Interviewer: How does an antibody grip a surface where a run of acidic side chains, which favor water, lies beside exposed hydrophobic ones? That is the problem at this site on the CRIM domain of Drosophila melanogaster stress-activated map kinase-interacting protein 1.

The target is: QSQLTEQLAKSPKQAQNRFIEFARFDGTSQVGMQTKRINVFLNMLPEPDRNYPLKICVVATAKIQEVIGFVCYRTSLQYPDVPLKSLQHYALYMTEDNDDMEDFPPLDNREPCSKFGFSQLTLAER

The starting antibody Fv is: VH: EVQLVESGAEVKKPGSSVKVSCKASGYTFSKHGTHWVRQAPGQGLEWMGGIKVDARYIYYAQKFQGRVTITADESTSTAYMELSSLRSEDTAVYYCARLPRRRKYRDAVWGQGTTVTVSS VL: QSALTQPASVSGSLGQSVTISCTGTSSDVGLLDRVSWYQQHPGKAPNLMIYETTRQSGVSNRFSGSKSGNTASLTISGLQAEDEADYYCSSRGSDRPPVFGGGTKLTVL

Here is the predicted structure of the unmutated complex.
Amino acid sequence: QSQLTEQLAKSPKQAQNRFIEFARFDGTSQVGMQTKRINVFLNMLPEPDRNYPLKICVVATAKIQEVIGFVCYRTSLQYPDVPLKSLQHYALYMTEDNDDMEDFPPLDNREPCSKFGFSQLTLAER
Amino acid sequence: EVQLVESGAEVKKPGSSVKVSCKASGYTFSKHGTHWVRQAPGQGLEWMGGIKVDARYIYYAQKFQGRVTITADESTSTAYMELSSLRSEDTAVYYCARLPRRRKYRDAVWGQGTTVTVSS
Amino acid sequence: QSALTQPASVSGSLGQSVTISCTGTSSDVGLLDRVSWYQQHPGKAPNLMIYETTRQSGVSNRFSGSKSGNTASLTISGLQAEDEADYYCSSRGSDRPPVFGGGTKLTVL
Repeated sequence: QSQLTEQLAKSPKQAQNRFIEFARFDGTSQVGMQTKRINVFLNMLPEPDRNYPLKICVVATAKIQEVIGFVCYRTSLQYPDVPLKSLQHYALYMTEDNDDMEDFPPLDNREPCSKFGFSQLTLAER
Repeated sequence: EVQLVESGAEVKKPGSSVKVSCKASGYTFSKHGTHWVRQAPGQGLEWMGGIKVDARYIYYAQKFQGRVTITADESTSTAYMELSSLRSEDTAVYYCARLPRRRKYRDAVWGQGTTVTVSS
Repeated sequence: QSALTQPASVSGSLGQSVTISCTGTSSDVGLLDRVSWYQQHPGKAPNLMIYETTRQSGVSNRFSGSKSGNTASLTISGLQAEDEADYYCSSRGSDRPPVFGGGTKLTVL
């Protein structure tokens, strides 16, 4: 009764994460689907955290926009004190070792991540 | 030792196509982006697009979208740029280049340039 | 329309210094990223002189690069005759492909 009602009221409001809708692209929870493992450097983090990638696994059909959302979701969980902007402020860039971004435009948000051959990216403000 | 060597000069008629080659040596071609930049007579440098083979990534400048095709042959370490529906204003020197990166490989490598002349 | 504005020409006398500016056309501070300075002599490919503030191998210490706000600068001190060339800045802003400034012709008087 009142305890159950209180639990229901707390659960959806307290768990509100503005990126939660992208959690469904987590490849580790998707049995039988193709996945892609990606190391993502988070350019908005201070040192030393910026030097260590966030390791993710996404469903291979996820579009780059959805991967950005998933990275923001994971970042908000691992680094809750780091302020994140809304999704459109970020892009994914091809990266060599140690956050050494390539001299190309960011990946196209509309493309599936499976199109590309990268295993390392950097999430950075546009 | 590190160099990019382009194919020879071309004279083309309007409406035709040109394909310029760019052979890399002295470095691992597939691990670096190769960019195409052109320069019309008396004008500045204009980026056209680029390719990174290991990433399966190709990007075209908006101005050339639909007319330019960039490809590569990893086995010969050679990039290609093909420009179709040529016009007189496409008369230019076409360069391939490896542009500097932020942390490593902070140098640049340019081909010698390929002169393409479009005239009737 | 280049996103990077350079003066069309600059001149200086032998032994003097000149500065070539490169300004982003937007007020967004992040537009100038990984600024490069190229020297180009007639009939030759561009030659990278400065990447950020780092001089390339073989480039004289008379060449230096700096950046303040939305403007990058190439300074050439002790001008010599061989410095007469076209100079291009290049940058890539946060969401744009590599772009080149319109170029500056340096005349050594």

Designer: Every structure and outcome here is a computed prediction, with nothing measured. Numbering is sequential along each chain. Binder residues carry VH or VL, and the rest belong to the target. At the start, CDR-H2 covers Met94, Phe104 and Phe116, CDR-H3 faces the acidic loop around Asp100, and CDR-L3 reaches Pro105 and Arg126.

Interviewer: Does binding survive VH Thr28 to Asp, VL Ser94 to Asp and VL Pro98 to Leu intact?

Designer: Yes, it is predicted to stay about the same. VH position 28 has no steady contact either way, while VL positions 94 and 98 loosen their packing on Arg126 and Asp103. Those contacts seem dispensable. The starting design remains the current lead.

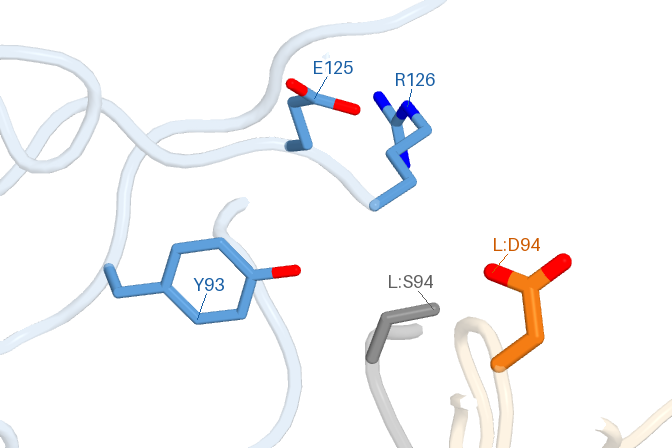
VL Ser94 to Asp near Tyr93, Glu125 and Arg126, with the old side chain gray, the new one orange and target residues blue. In every panel, a dashed line is a polar contact in that particular model; the discussion ignores those that don't recur across predictions.

Interviewer: How do VH Ala55 to Leu, VH Lys104 to Arg and VL Pro98 to Tyr change affinity?

Designer: They lower predicted affinity sharply, leaving no reliable pose. VH Ala55 normally sits against Met94 and bonds to the Gly117 backbone, VH Lys104 pairs with Asp97, and VL Pro98 touches Asp103. All the replacements are larger, so crowding is plausible.

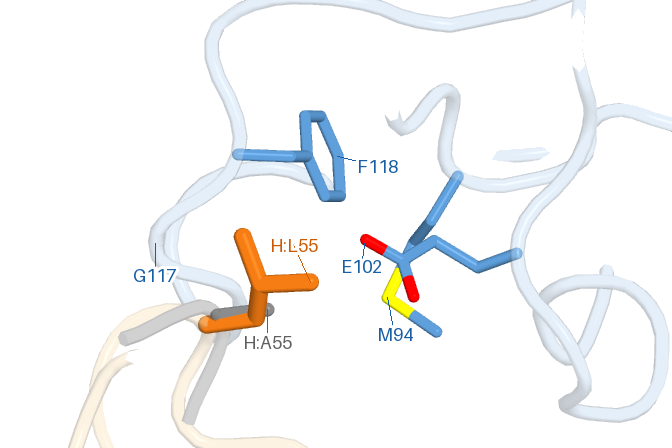
VH Ala55 to Leu near Met94, Gly117 and Phe118.

Interviewer: Do VH Tyr105 to Gln, VL Arg96 to Glu and VL Pro98 to Leu reduce the hold on the target?

Designer: Yes, the modelled hold is reduced. Only the proline has a steady contact beforehand, with Asp103, and leucine loses it. Salt bridges from VH Lys52 to Glu96 and VH Arg101 to Glu102 also go. Added negative charge may suit this acidic site poorly.

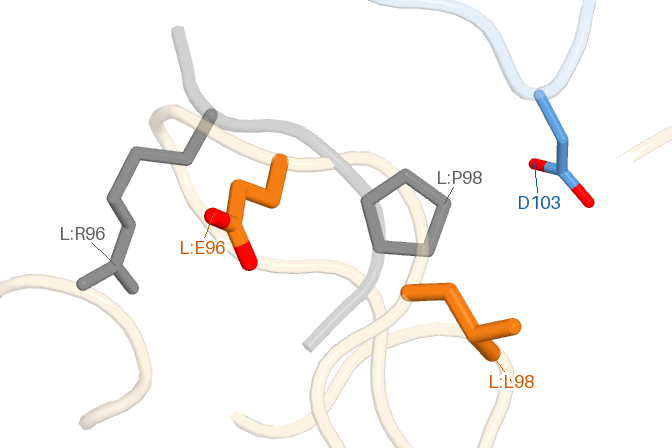
VL Arg96 to Glu and VL Pro98 to Leu near Asp103.

Interviewer: Does binding survive VH Lys52 to Phe, VH Tyr57 to Ser and VL Ser94 to Asp?

Designer: No, it is predicted to weaken greatly, with no dependable pose. Serine cannot replace a ring that lies against Met94, Phe104, Leu107 and Phe116, and phenylalanine cannot form lysine's salt bridge to Glu96. Either loss could be responsible.

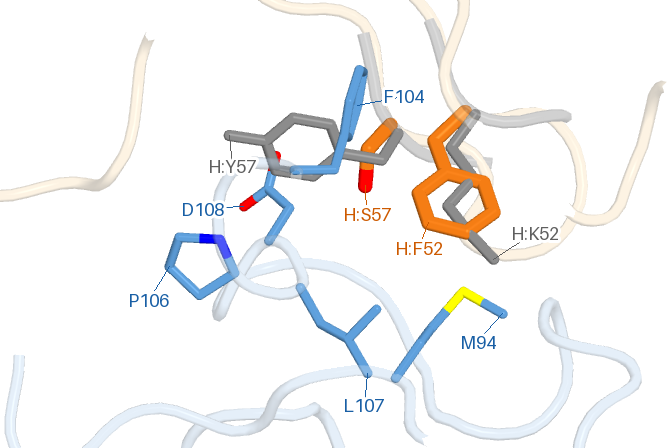
VH Tyr57 to Ser and VH Lys52 to Phe near Met94, Phe104 and Leu107, with the old binder laid onto the new pose.

Interviewer: What do VH Arg101 to Tyr and VL Arg34 to Glu do to affinity?

Designer: Computed affinity falls steeply, and no convincing complex emerges. In the current lead, VH Arg101 pairs with Glu96 and Glu102, and VL Arg34 with Asp103. Removing one charge and reversing the other probably spoils the match to the acidic loop.

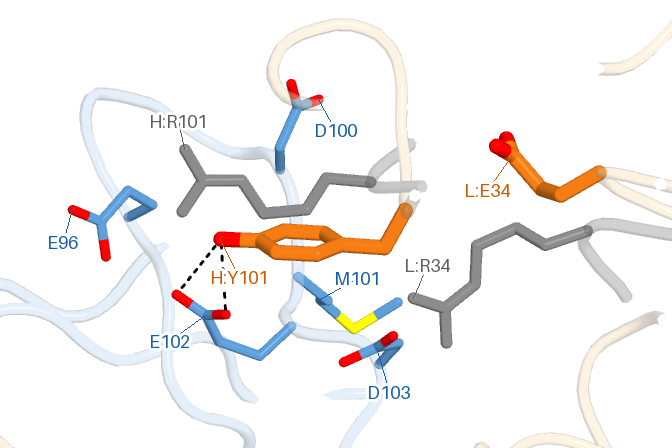
VH Arg101 to Tyr and VL Arg34 to Glu near Glu96, Glu102 and Asp103.

Interviewer: Do VH Lys52 to Tyr, VL Pro97 to Ala and VL Pro98 to Leu loosen the hold?

Designer: Yes, the predicted hold is looser. Tyrosine rests against Met94, Glu102 and Phe104 but gives up the Glu96 salt bridge. The VL edits also reduce contact with Pro105 and Asp103, so the cause may be shared.

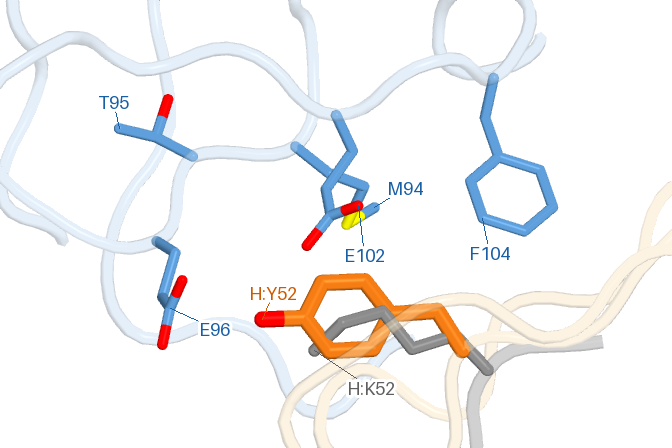
VH Lys52 to Tyr near Met94, Glu96, Glu102 and Phe104.

Interviewer: Does binding come through VL Arg96 to Val and VL Pro97 to Ala intact?

Designer: No, modelled binding weakens. Valine gains packing on Tyr93, Phe104 and Pro106, and alanine still meets Pro105, so the local contacts don't explain it. VH Arg101 loses its bridge to Glu96, which may contribute.

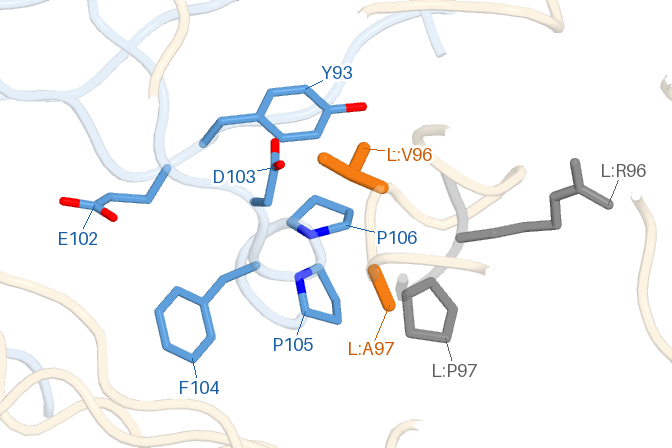
VL Arg96 to Val and VL Pro97 to Ala near Tyr93, Phe104, Pro105 and Pro106.

Interviewer: How does affinity respond to VH Tyr59 to Phe, VH Arg102 to Tyr and VL Ser94 to Gln?

Designer: It is expected to stay about level, so this variant is set aside. VH Phe59 covers Pro105 without the hydroxyl. VH Tyr102 keeps the backbone hydrogen bond to Asp100 and adds a bond to Arg50, while VL Gln94 lets go of Arg126.

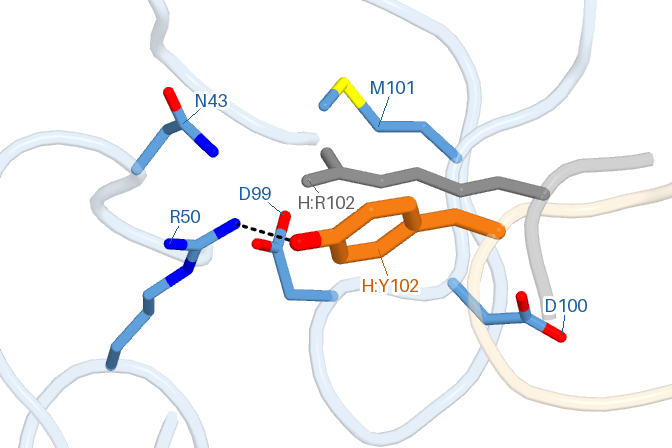
VH Arg102 to Tyr near Arg50 and Asp100.

Interviewer: Do VH His35 to Asn and VH Arg102 to Asn reduce the hold?

Designer: Probably, though the prediction is uncertain. VH Asn35 loses the histidine ring's contact with Phe104, and VH Asn102 touches Asp100 without the earlier backbone bond. The binder also shifts, separating VH Lys52 from Glu96.

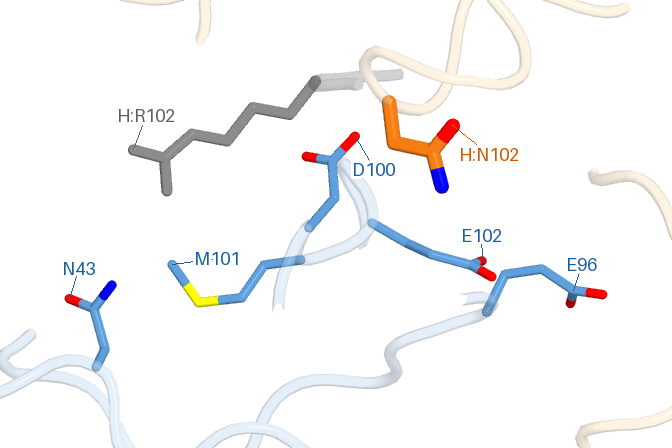
VH Arg102 to Asn near Asp100 and Met101.

Interviewer: Does binding survive VH Lys52 to Leu and VH Ala55 to Asn?

Designer: Predicted binding probably weakens. Leucine lies against Met94 and Phe104, and asparagine adds a hydrogen bond to the Gly117 backbone. These may not repay the loss of lysine's contacts with Glu96 and Glu102.

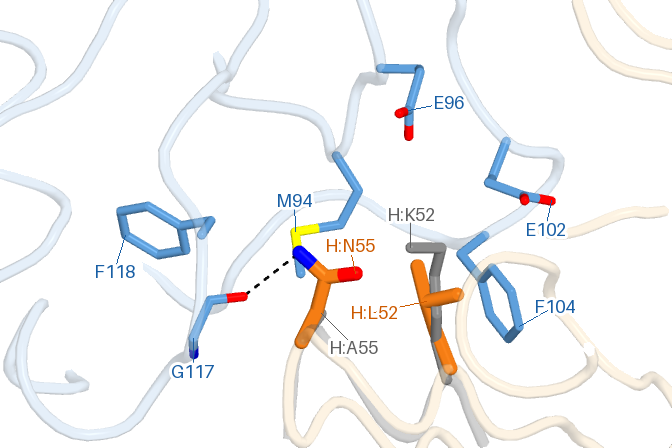
VH Ala55 to Asn and VH Lys52 to Leu near Met94, Glu96 and Gly117.

Interviewer: How do VH Arg101 to Val and VL Asp95 to Glu change affinity?

Designer: They lower computed affinity. Glutamate keeps the Arg126 salt bridge and reaches Tyr93 and Pro106. Valine retains some packing but cannot pair with Glu96 or Glu102, which looks the likelier cost.

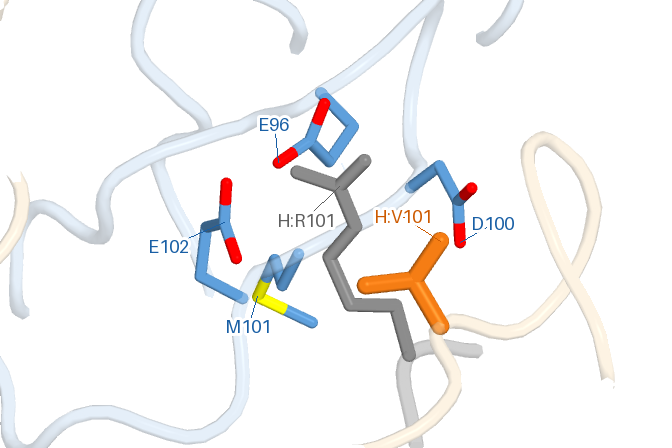
VH Arg101 to Val near Glu96, Asp100 and Glu102.

Interviewer: Do VH Asp54 to Ser, VH Arg103 to Lys and VH Asp107 to Ser weaken the hold?

Designer: No, the predicted hold becomes firmer, and this variant becomes the current lead. VH Ser54 removes a negative charge beside Glu96. VH Lys103 keeps the Asp99 bridge without arginine's close approach to Arg50, and VH position 107 has no steady contact. Less repulsion is a reasonable explanation, though no edit is isolated.

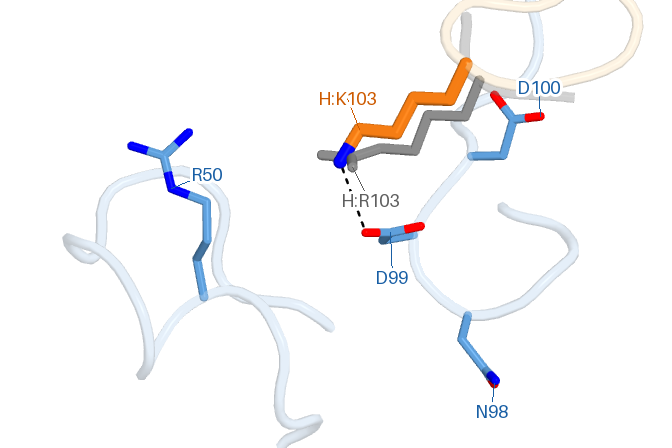
VH Arg103 to Lys near Arg50, Asp99 and Asp100.

Interviewer: Does binding survive VH His32 to Ser, VH Lys103 to Arg and VL Ser94 to Lys?

Designer: Yes, it is modelled as about equal, and the current lead stays. Arginine bridges Asp97 as well as Asp99, but the other edits drop a glancing contact with Glu102 and packing on Arg126. Gains and losses may cancel.

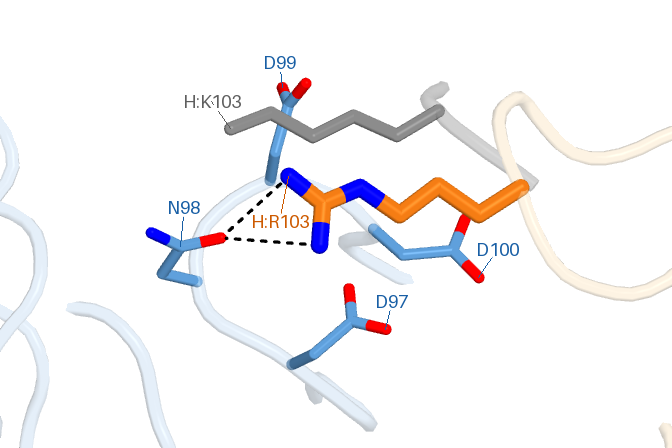
VH Lys103 to Arg near Asp97, Asn98 and Asp99.

Interviewer: What happens to affinity with VH Ala55 to Met, VL Tyr51 to Asp and VL Pro98 to Asn?

Designer: It is predicted to fall. Methionine adds packing on Met94, Glu96 and Phe118, and VL position 98 still only grazes Asp103. The framework aspartate makes no steady contact, but its charge may hurt, as may the lost bridge from VH Arg101 to Glu102.

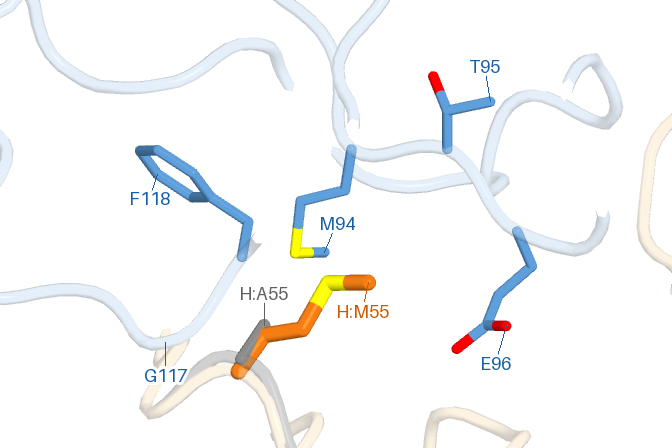
VH Ala55 to Met near Met94, Glu96 and Phe118.

Interviewer: Do VH Ile51 to Phe and VL Pro97 to Tyr reduce the hold?

Designer: Yes, the computed hold is reduced. Like the residues they replace, phenylalanine only brushes Phe104 and tyrosine meets Pro105. Nearby, VL Asp95 loses its salt bridge to Arg126, perhaps because CDR-L3 adjusts to the extra bulk.

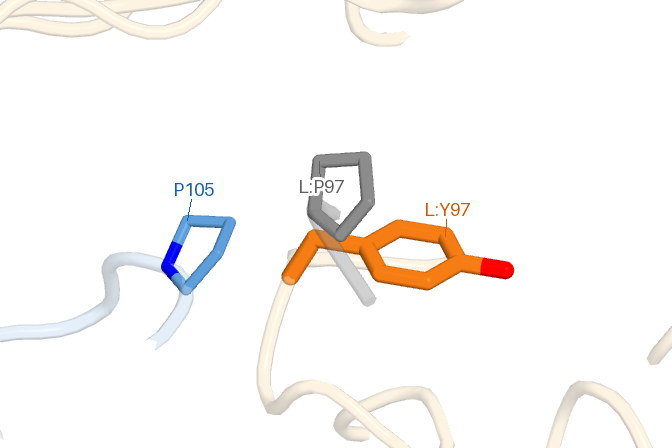
VL Pro97 to Tyr near Pro105.

Interviewer: Does binding withstand VH Pro100 to Gln and VL Arg92 to Leu?

Designer: It probably weakens, according to the prediction. Glutamine gains a hydrogen bond to Glu96, but VH Lys52 loses its bridge there. In the current lead, VL Arg92 pairs with Asp103 and bonds to the Phe104 backbone, whereas leucine only rests against Asp103.

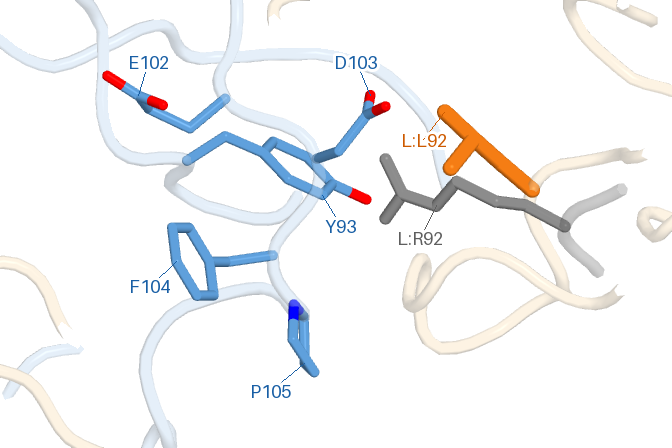
VL Arg92 to Leu near Asp103 and Phe104.

Interviewer: How do VH Gly50 to Trp, VH Lys104 to Ala and VL Asp95 to Tyr change affinity?

Designer: Predicted affinity drops greatly, with no trustworthy pose. Tryptophan may not fit where glycine skims Phe104. Alanine shortens a side chain that lies against Asp97, and tyrosine removes the charge paired with Arg126. Their effects cannot be separated.

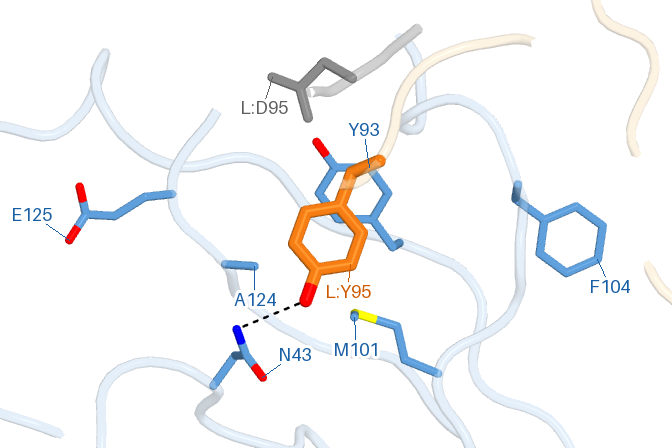
VL Asp95 to Tyr near Tyr93, Phe104 and Glu125, with the old binder laid onto the new pose.

Interviewer: Do VH Lys103 to Arg and VL Pro97 to Ala loosen the hold?

Designer: No, the modelled hold tightens, making this the current lead. Arginine keeps the Asp99 bridge and touches Asp97, while alanine stays on Pro105. Elsewhere, VH Trp47 reaches Pro105, VH Arg102 pairs with Asp99 and VL Arg34 with Asp100. Both edits appear in earlier variants that bring no gain, so the benefit seems to depend on context.

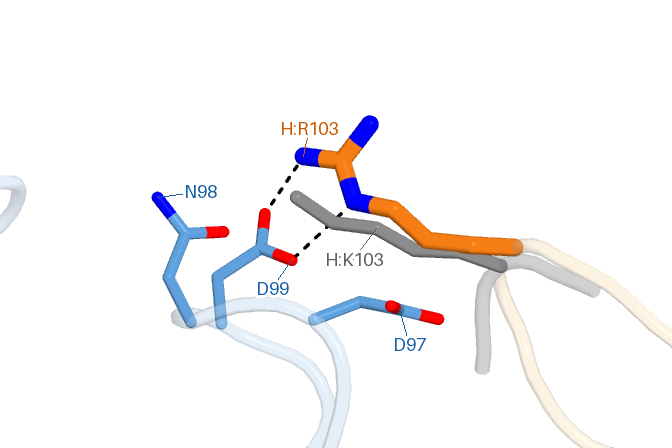
VH Lys103 to Arg near Asp97 and Asp99, with the old binder laid onto the new pose.

Interviewer: Does binding survive VL Gly93 to Pro, VL Arg96 to Lys and VL Pro98 to Leu?

Designer: Yes, and it is predicted to improve, so these edits are kept. VL Arg96 by now engages Tyr93, Met101, Glu102 and Asp103, whereas lysine merely brushes Pro105. VL Pro93 has no steady contact, and VL position 98 still grazes Asp103, so local contacts don't explain the gain. Moving a proline may reshape CDR-L3 and help VH settle, as VH Gly33 now bonds to Glu102 and VH Ala55 meets Phe118.

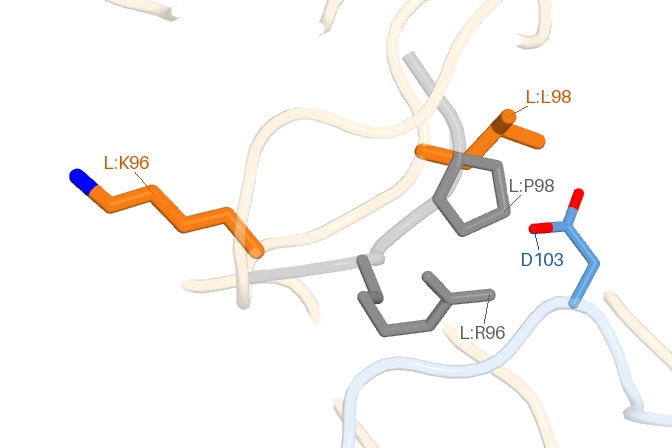
VL Arg96 to Lys and VL Pro98 to Leu near Asp103, with the old binder laid onto the new pose.

Interviewer: Which design comes out best overall?

Designer: That last variant, which is predicted to bind far better than the start. It carries VH Ser54, VH Ser107, VL Pro93, VL Lys96, VL Ala97 and VL Leu98, with VH Arg103 restored.

Its sequence is: VH: EVQLVESGAEVKKPGSSVKVSCKASGYTFSKHGTHWVRQAPGQGLEWMGGIKVSARYIYYAQKFQGRVTITADESTSTAYMELSSLRSEDTAVYYCARLPRRRKYRSAVWGQGTTVTVSS VL: QSALTQPASVSGSLGQSVTISCTGTSSDVGLLDRVSWYQQHPGKAPNLMIYETTRQSGVSNRFSGSKSGNTASLTISGLQAEDEADYYCSSRPSDKALVFGGGTKLTVL

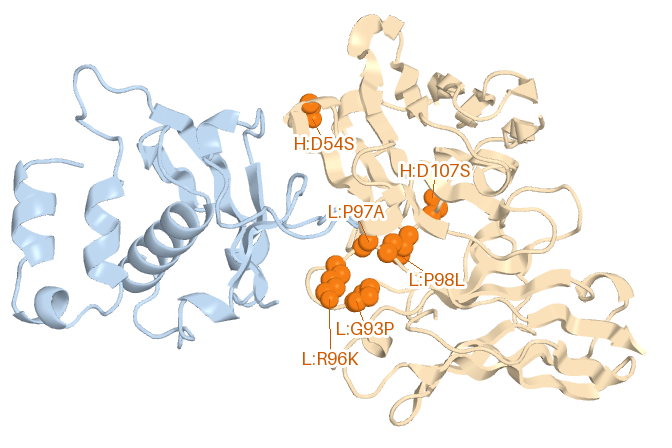
The final complex, with the target pale blue, the binder pale orange and side chains that differ from the start as orange spheres.

Interviewer: What does this target want from a binder?

Designer: The predictions favor positive side chains placed against the acidic loop: VH Lys52 at Glu96 and Glu102, VH Arg101 at Asp100 and Glu102, and VL Arg92 at Asp103. VH position 103 accepts lysine or arginine, while an acid at VL position 95 suits Arg126. The hydrophobic patch is served by rings, with VH Tyr57 across Met94, Phe104, Leu107 and Phe116, VH His35 on Phe104, and tyrosine or phenylalanine at VH position 59 on Pro105.

They also favor small residues at VH positions 50 and 55 and a neutral one at VH position 54. They argue against trading salt bridges for packing, adding bulk in CDR-H2 or placing acids against the acidic loop. Since every variant combines edits, each of these preferences remains an inference.